The target was phosphoenolpyruvate--glycerone phosphotransferase from Mycoplasmatota.

Target sequence: MVNILIISHSQNLAKGVFELASEMKSSDFKFEYLGGTKEGKIGSDGDVVSQKIQSLITDNNELLIIADLGSSIMNSEMAIDFDLDDEQKKRVILAKTPFVESALISVVQAGFATSVKELYTMLLNEFPEIK

Starting minibinder sequence: SELEEAIEEFEELARSLAGSDEAGFAAFLVRIVRRLLKQAKEKGFDEERVLRVIERMVPVLKKAKEESQ

Predicted starting complex, target first:
Amino acid sequence: MVNILIISHSQNLAKGVFELASEMKSSDFKFEYLGGTKEGKIGSDGDVVSQKIQSLITDNNELLIIADLGSSIMNSEMAIDFDLDDEQKKRVILAKTPFVESALISVVQAGFATSVKELYTMLLNEFPEIK
Amino acid sequence: SELEEAIEEFEELARSLAGSDEAGFAAFLVRIVRRLLKQAKEKGFDEERVLRVIERMVPVLKKAKEESQ
Repeated sequence: MVNILIISHSQNLAKGVFELASEMKSSDFKFEYLGGTKEGKIGSDGDVVSQKIQSLITDNNELLIIADLGSSIMNSEMAIDFDLDDEQKKRVILAKTPFVESALISVVQAGFATSVKELYTMLLNEFPEIK
Repeated sequence: SELEEAIEEFEELARSLAGSDEAGFAAFLVRIVRRLLKQAKEKGFDEERVLRVIERMVPVLKKAKEESQ
């Protein structure tokens, strides 16, 4: 399956986007979110991000990560680069497309995608990558 | 069919939001649905699964319509 993780440095932003997108989820893939630090402050906890990513790629599952800003992106990149082996890295993509729109499109499309690469290609048909 | 009826309901709701503050959101959801329908035709997606997605999106537009009034 292709699973989806949204990550924001704000708990309220991540939860709000998660709740809206979840209303359009109809397939059995995993859709989860992280927002803020463990203490509920603005930011991201790299260890929490890494553990969540690894949990979502078990059983040969693939993962699209949608991150909003700053430390959410950096912690996702660090987890991918340093905490995953080469086989796991092939199954994970960090989206470089707009946060809210990516979450909404991906939740609708993920159950119909055969790979994370196919799912991300669907996003790239709608939006150019953001640096 | 149920799918055609769901599509018509969805699109009618989206049209009812034209000219409101939610018109951009409604147009975005219409684009998502139209993309899904194109892929369903090209790749032979199960129509019941497509119907379930559209049925989940209809209440989202209904809430947007209530909030725009």

All structures and effects on binding were computed rather than measured.

Swapped into the starting binder, the first baseline, F25->M + F28->W + R56->A greatly impaired predicted binding. In the baseline, F25 lay against target L20, F28 against target E101, L104 and I105, and R56 hydrogen-bonded to the target backbone at S22, E23 and K25. The variant could not be placed reliably, so no single substitution could be blamed.

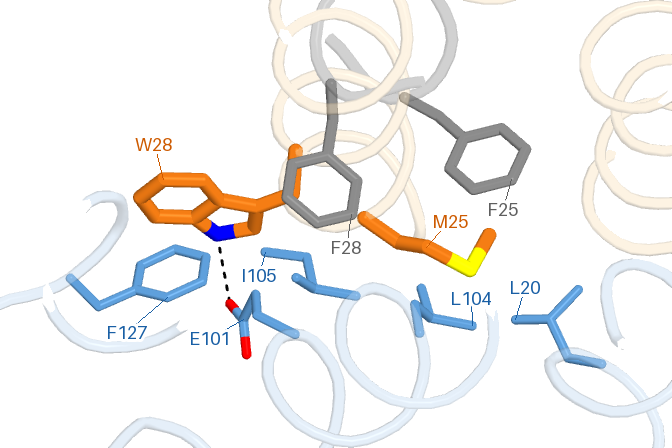
F28->W and F25->M near target L20, E101, L104 and I105, with old side chains gray, new ones orange and target residues blue. Only one of the repeated predictions is pictured each time, with dashes for its possible hydrogen bonds; only those that persist from model to model count as bonds in the text.

Predicted binding by the F28->W + I32->Y design trailed that of the baseline. F28 and I32 had shared a hydrophobic patch formed by target L104, I105 and V108. Larger rings may have crowded it, although the new binding geometry was too uncertain to tell.

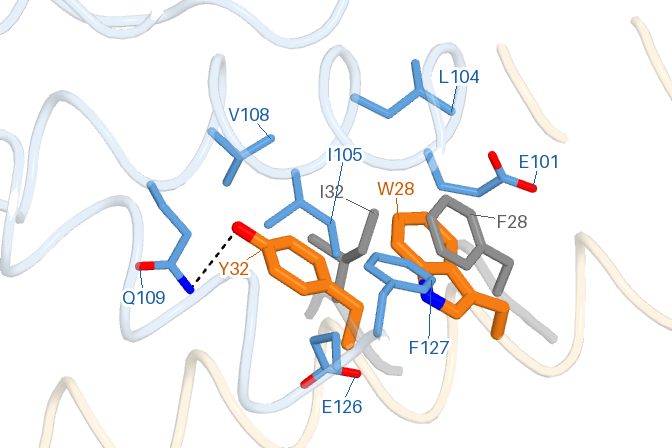
F28->W and I32->Y beside target L104, I105 and V108.

With F28->Y + I32->V + R49->A, binding was expected to decrease relative to the baseline. These substitutions added a hydroxyl and shortened a side chain at the same patch, and removed an arginine that had reached target G111 and F112. Any of these could have mattered, and no dependable pose emerged.

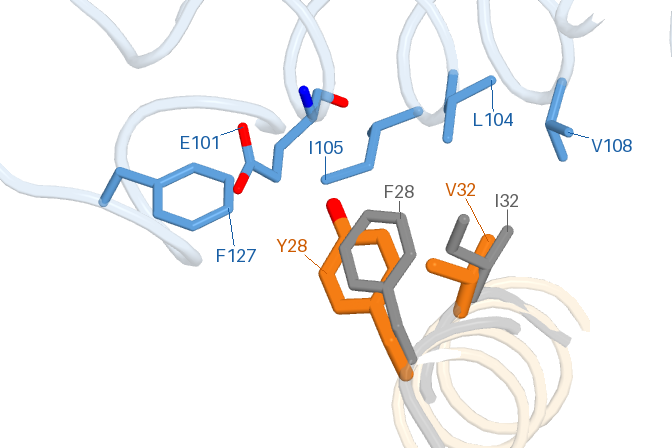
F28->Y and I32->V, laid onto the earlier pose, near target L104, I105 and V108.

Introducing F28->N + R35->D + V50->A weakened modelled binding. Placement was again uncertain, but the old contacts suggested reasons. Asparagine offered little to the hydrophobic patch, aspartate put a negative charge where R35 had paired with target E126, and alanine had less reach toward target F112.

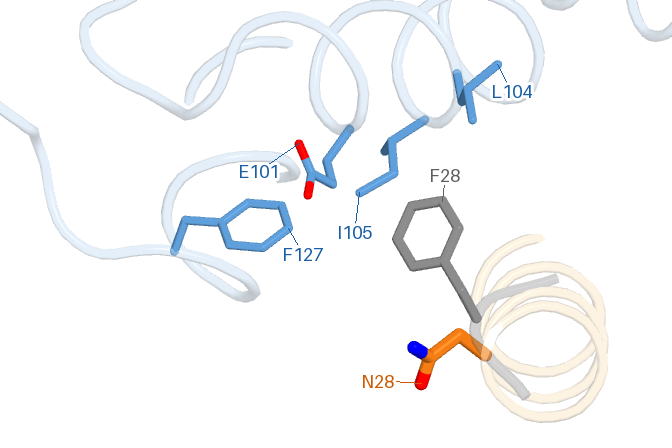
F28->N, overlaid on the earlier pose, near target E101, L104 and I105.

Computed binding by the F45->Y + R52->K + R56->K design surpassed that of the baseline, which it replaced. Y45 kept an aromatic ring against target F112, and K52, like the arginine, only grazed target S26. K56 still touched target M24 but lacked the arginine's backbone hydrogen bonds. These contacts did not explain the gain.

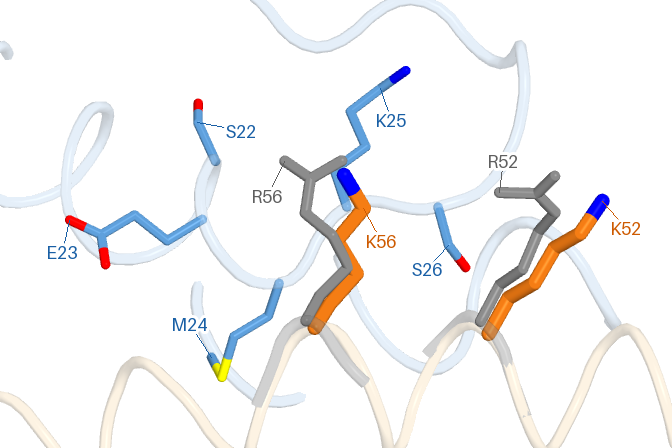
R56->K and R52->K beside target S22 through S26.

With I32->F + L36->S, binding was expected to fall far below the baseline. I32 had rested on the hydrophobic patch and L36 on target F112. No reliable pose was found, but a rigid ring may have fitted poorly at 32, while a small polar serine would give up nonpolar packing at 36.

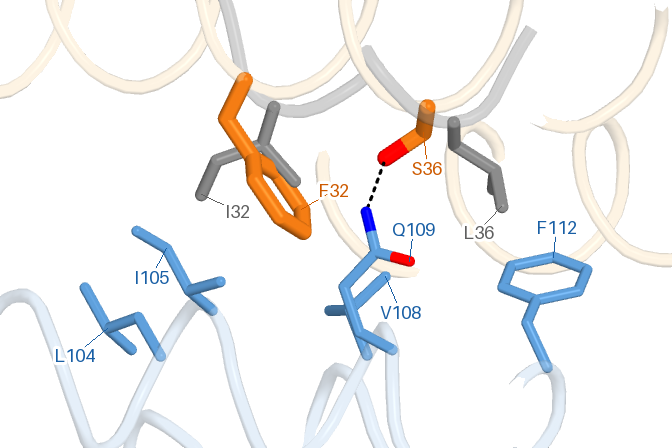
I32->F and L36->S near target I105, V108 and F112.

Swapped into the baseline, E2->R + R49->K boosted predicted binding, and both were kept. K49 preserved the hydrogen bond to the backbone of target G111 and the contact with F112, and also settled against G111. Binder K56 additionally reached target S26. Closer packing may have helped, although the charge reversal at position 2, which had no steady target contact, was not tested separately.

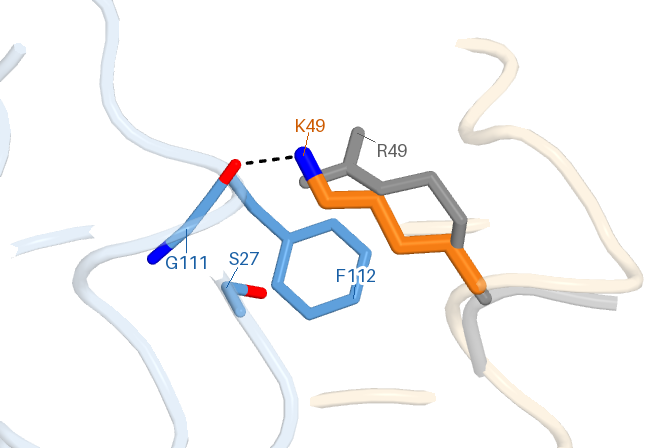
R49->K beside target S27, G111 and F112.

Modelled binding by the A18->R + V53->A design exceeded that of the baseline, and it was carried forward. Position 18 made no lasting contact in either form. A53 still touched target F112 but no longer V108, which binder M57 now reached. The smaller residue perhaps let its helix settle more comfortably.

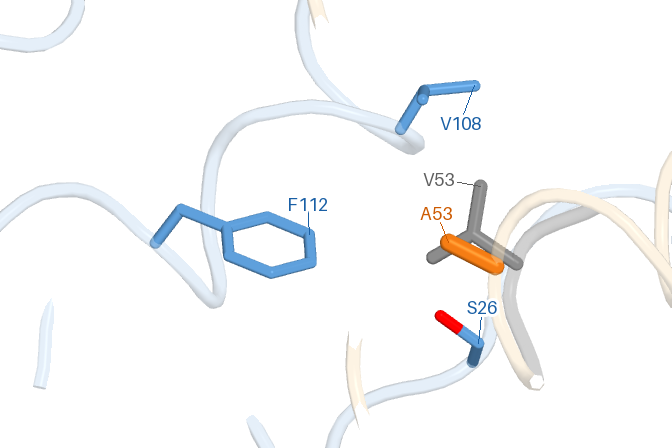
V53->A near target V108 and F112.

Once R15->E + S20->T + P59->G were added, binding was expected to increase, making this the new baseline. None of these positions steadily contacted the target before or after, although binder K56 gained a contact with target K25. Proline disrupts helical hydrogen bonding, so its removal may have relaxed the binder's third helix, but its effect was not isolated.

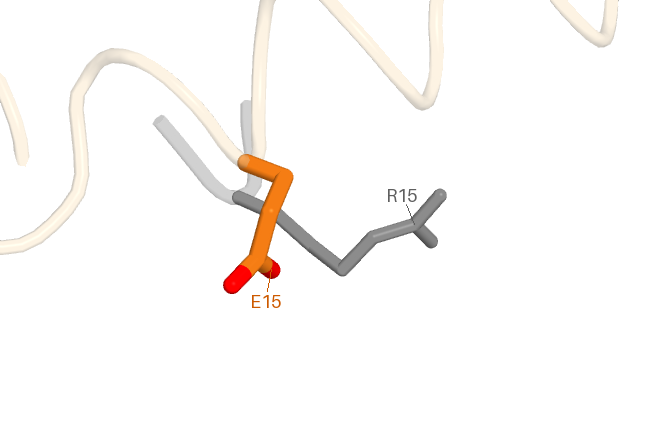
R15->E, with no target residue close enough to draw.

Introducing R35->K + Q39->R impaired predicted binding. K35 retained the salt bridge to target E126, whereas R39 lay against target M122 instead of hydrogen-bonding to Q109. That lost bond was a possible cost, as was crowding of positive charge along the binder's helix, but neither was established.

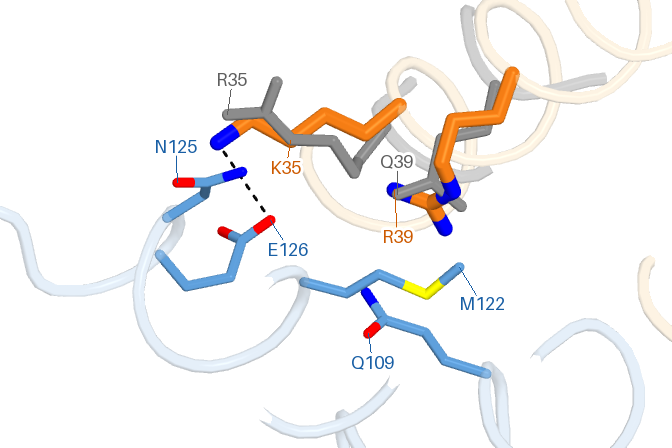
R35->K and Q39->R near target Q109, M122 and E126.

Computed binding by the V50->F + K52->H design fell far behind that of the baseline. F50 still met target F112, H52 pressed more closely on target S26, and binder R35 gained target N125. The contacts alone did not explain the loss, though a phenyl ring may have been too bulky for the valine's space.

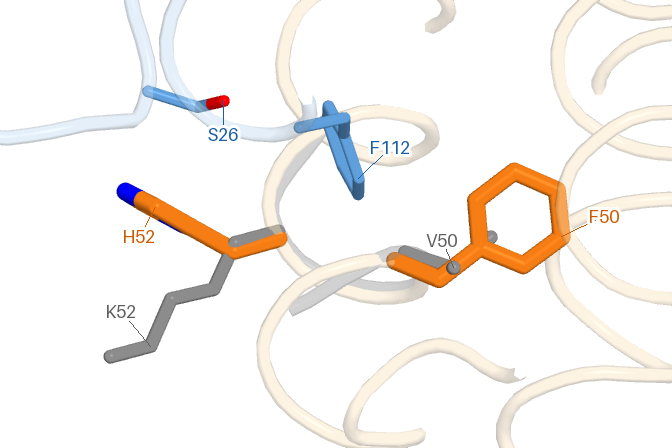
V50->F and K52->H beside target F112 and S26.

With F25->L + Y45->V, binding was expected to drop sharply. L25 lost the phenylalanine's faint contact with target L20 and L104. V45 still touched target F112, but binder V50 no longer did, and binder Q39 lost its bond to target Q109. The ring at 45 may therefore have supported the surrounding packing.

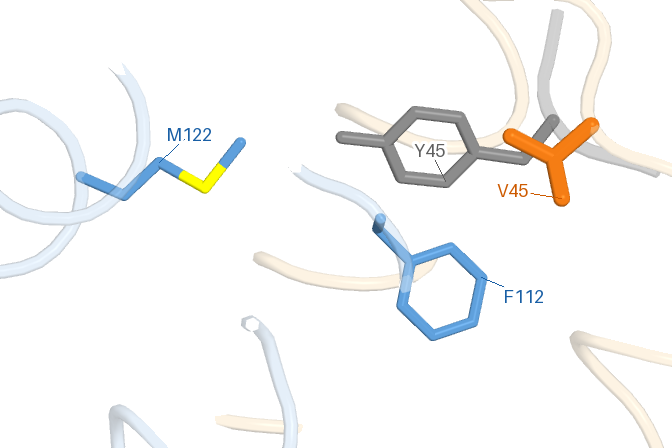
Y45->V near target F112 and M122.

Placed in the baseline, Y45->F + K49->H reduced modelled binding. F45 stayed against target F112. H49 kept the lysine's packing but hydrogen-bonded to target S27 instead of the G111 backbone, and binder K56 lost target S26. The exchanged bond may have been less favorable, though the missing tyrosine hydroxyl could also have mattered.

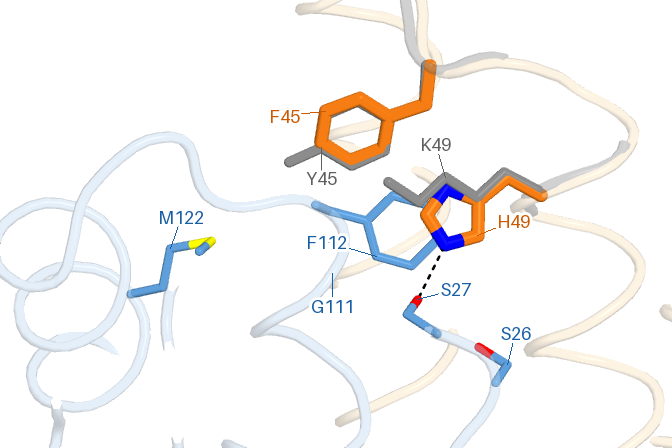
K49->H and Y45->F near target S27, G111 and F112.

Predicted binding by the V30->A + R35->S + K49->Q design resembled that of the baseline, which stayed in place. Position 30 had no steady target contact, and Q49 kept the bond to the target's G111 backbone, suggesting that a neutral donor could serve. S35 replaced the salt bridge to target E126 with a hydrogen bond, while binder Q39 lost its bond to target Q109.

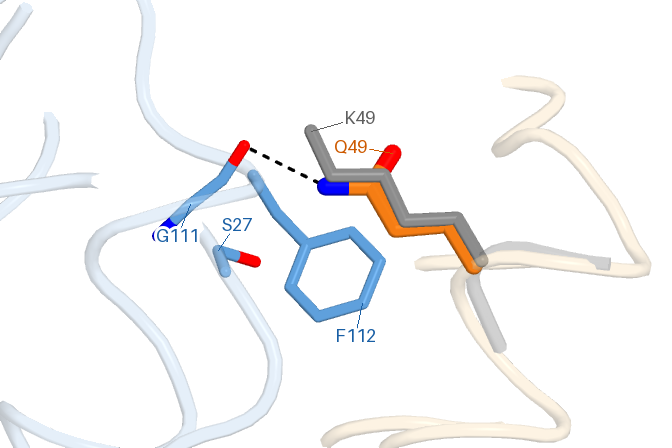
K49->Q beside target S27, G111 and F112.

With I7->V + R35->S, binding was expected to stay level, and neither was kept. Position 7 made no lasting contact, S35 again hydrogen-bonded to target E126, and binder K52 gained packing with target S26. Binder Q39 again let go of target Q109, so neither that bond nor the salt bridge at 35 appeared essential.

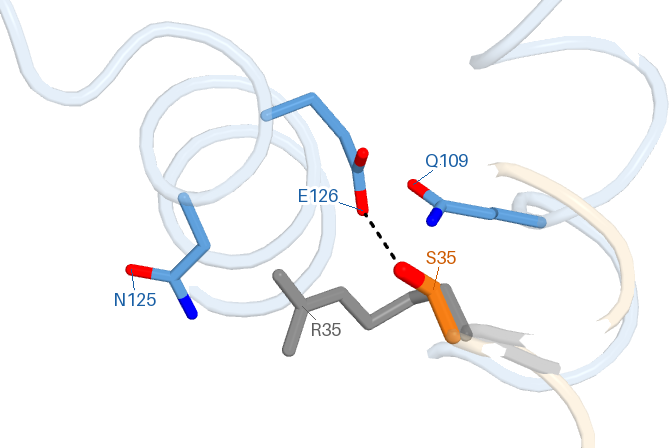
R35->S near target Q109, N125 and E126.

Swapped into the baseline, E8->R + E12->R + A14->V left computed binding about the same and were not retained. All lay in the binder's first helix, without steady target contacts before or after, which probably explained why even charge reversals were tolerated.

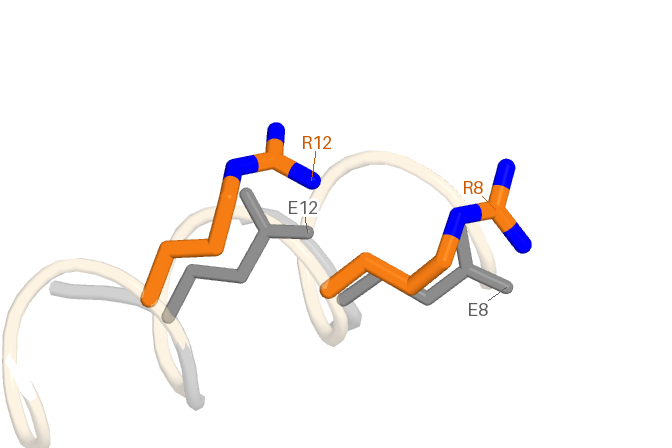
E8->R and E12->R, with no target residue close enough to draw.

Modelled binding by the F28->L + R31->W design trailed the baseline by a wide margin. L28 merely brushed target L104, where the ring had covered E101, L104 and I105. W31 lay against target I105, E126 and F127 but gave up the salt bridge and backbone hydrogen bond to E126. Contacts with target Q109 and S26 also disappeared elsewhere. The new packing apparently could not repay these losses.

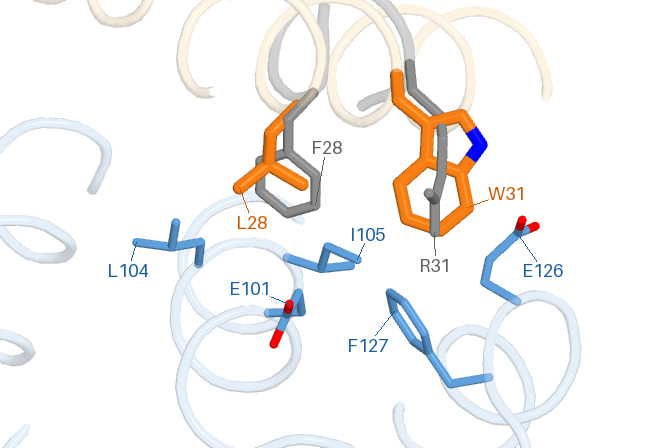
R31->W and F28->L near target L104, I105, E126 and F127.

The best design was the ninth, with predicted binding far better than at the start. It carried E2->R + R15->E + A18->R + S20->T + F45->Y + R49->K + R52->K + V53->A + R56->K + P59->G.

Final sequence: SRLEEAIEEFEELAESLRGTDEAGFAAFLVRIVRRLLKQAKEKGYDEEKVLKAIEKMVGVLKKAKEESQ

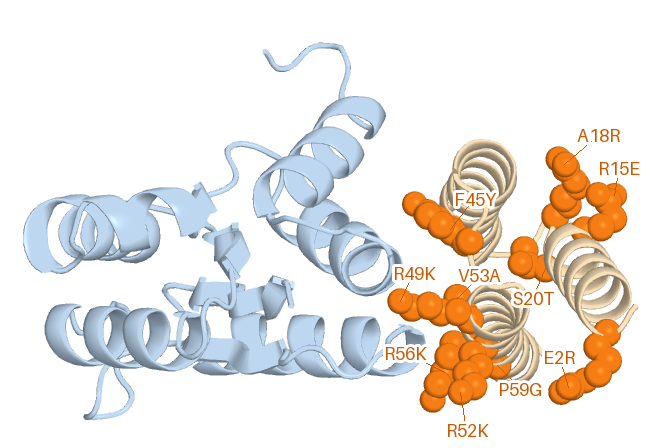
The final complex, with the target pale blue, the binder pale orange and side chains that differ from the start as orange spheres.

Overall, the predictions favored a hydrophobic face built from the binder's second and third helices and their connecting loop. F28 and I32 covered the target's L104, I105 and V108 patch, while L29 and M57 met target M24. Target F112 was surrounded by aliphatic L36 and V50, aromatic Y45 and small A53.

Around this face, the favored design paired positive R31, K43 and K63 with target E126, E118 and E23, respectively, and laid K56 along target M24 to S26. Position 49 appeared to suit a donor that reached the target's G111 backbone, such as lysine or glutamine, and position 35 accepted arginine or serine.

Because substitutions came in groups, individual warnings remained inferences. The predictions favored keeping F28 and I32, and avoiding tryptophan at 31, an acid at 35, serine at 36, arginine at 39, loss of the ring at 45, histidine at 49 and a bulky ring at 50.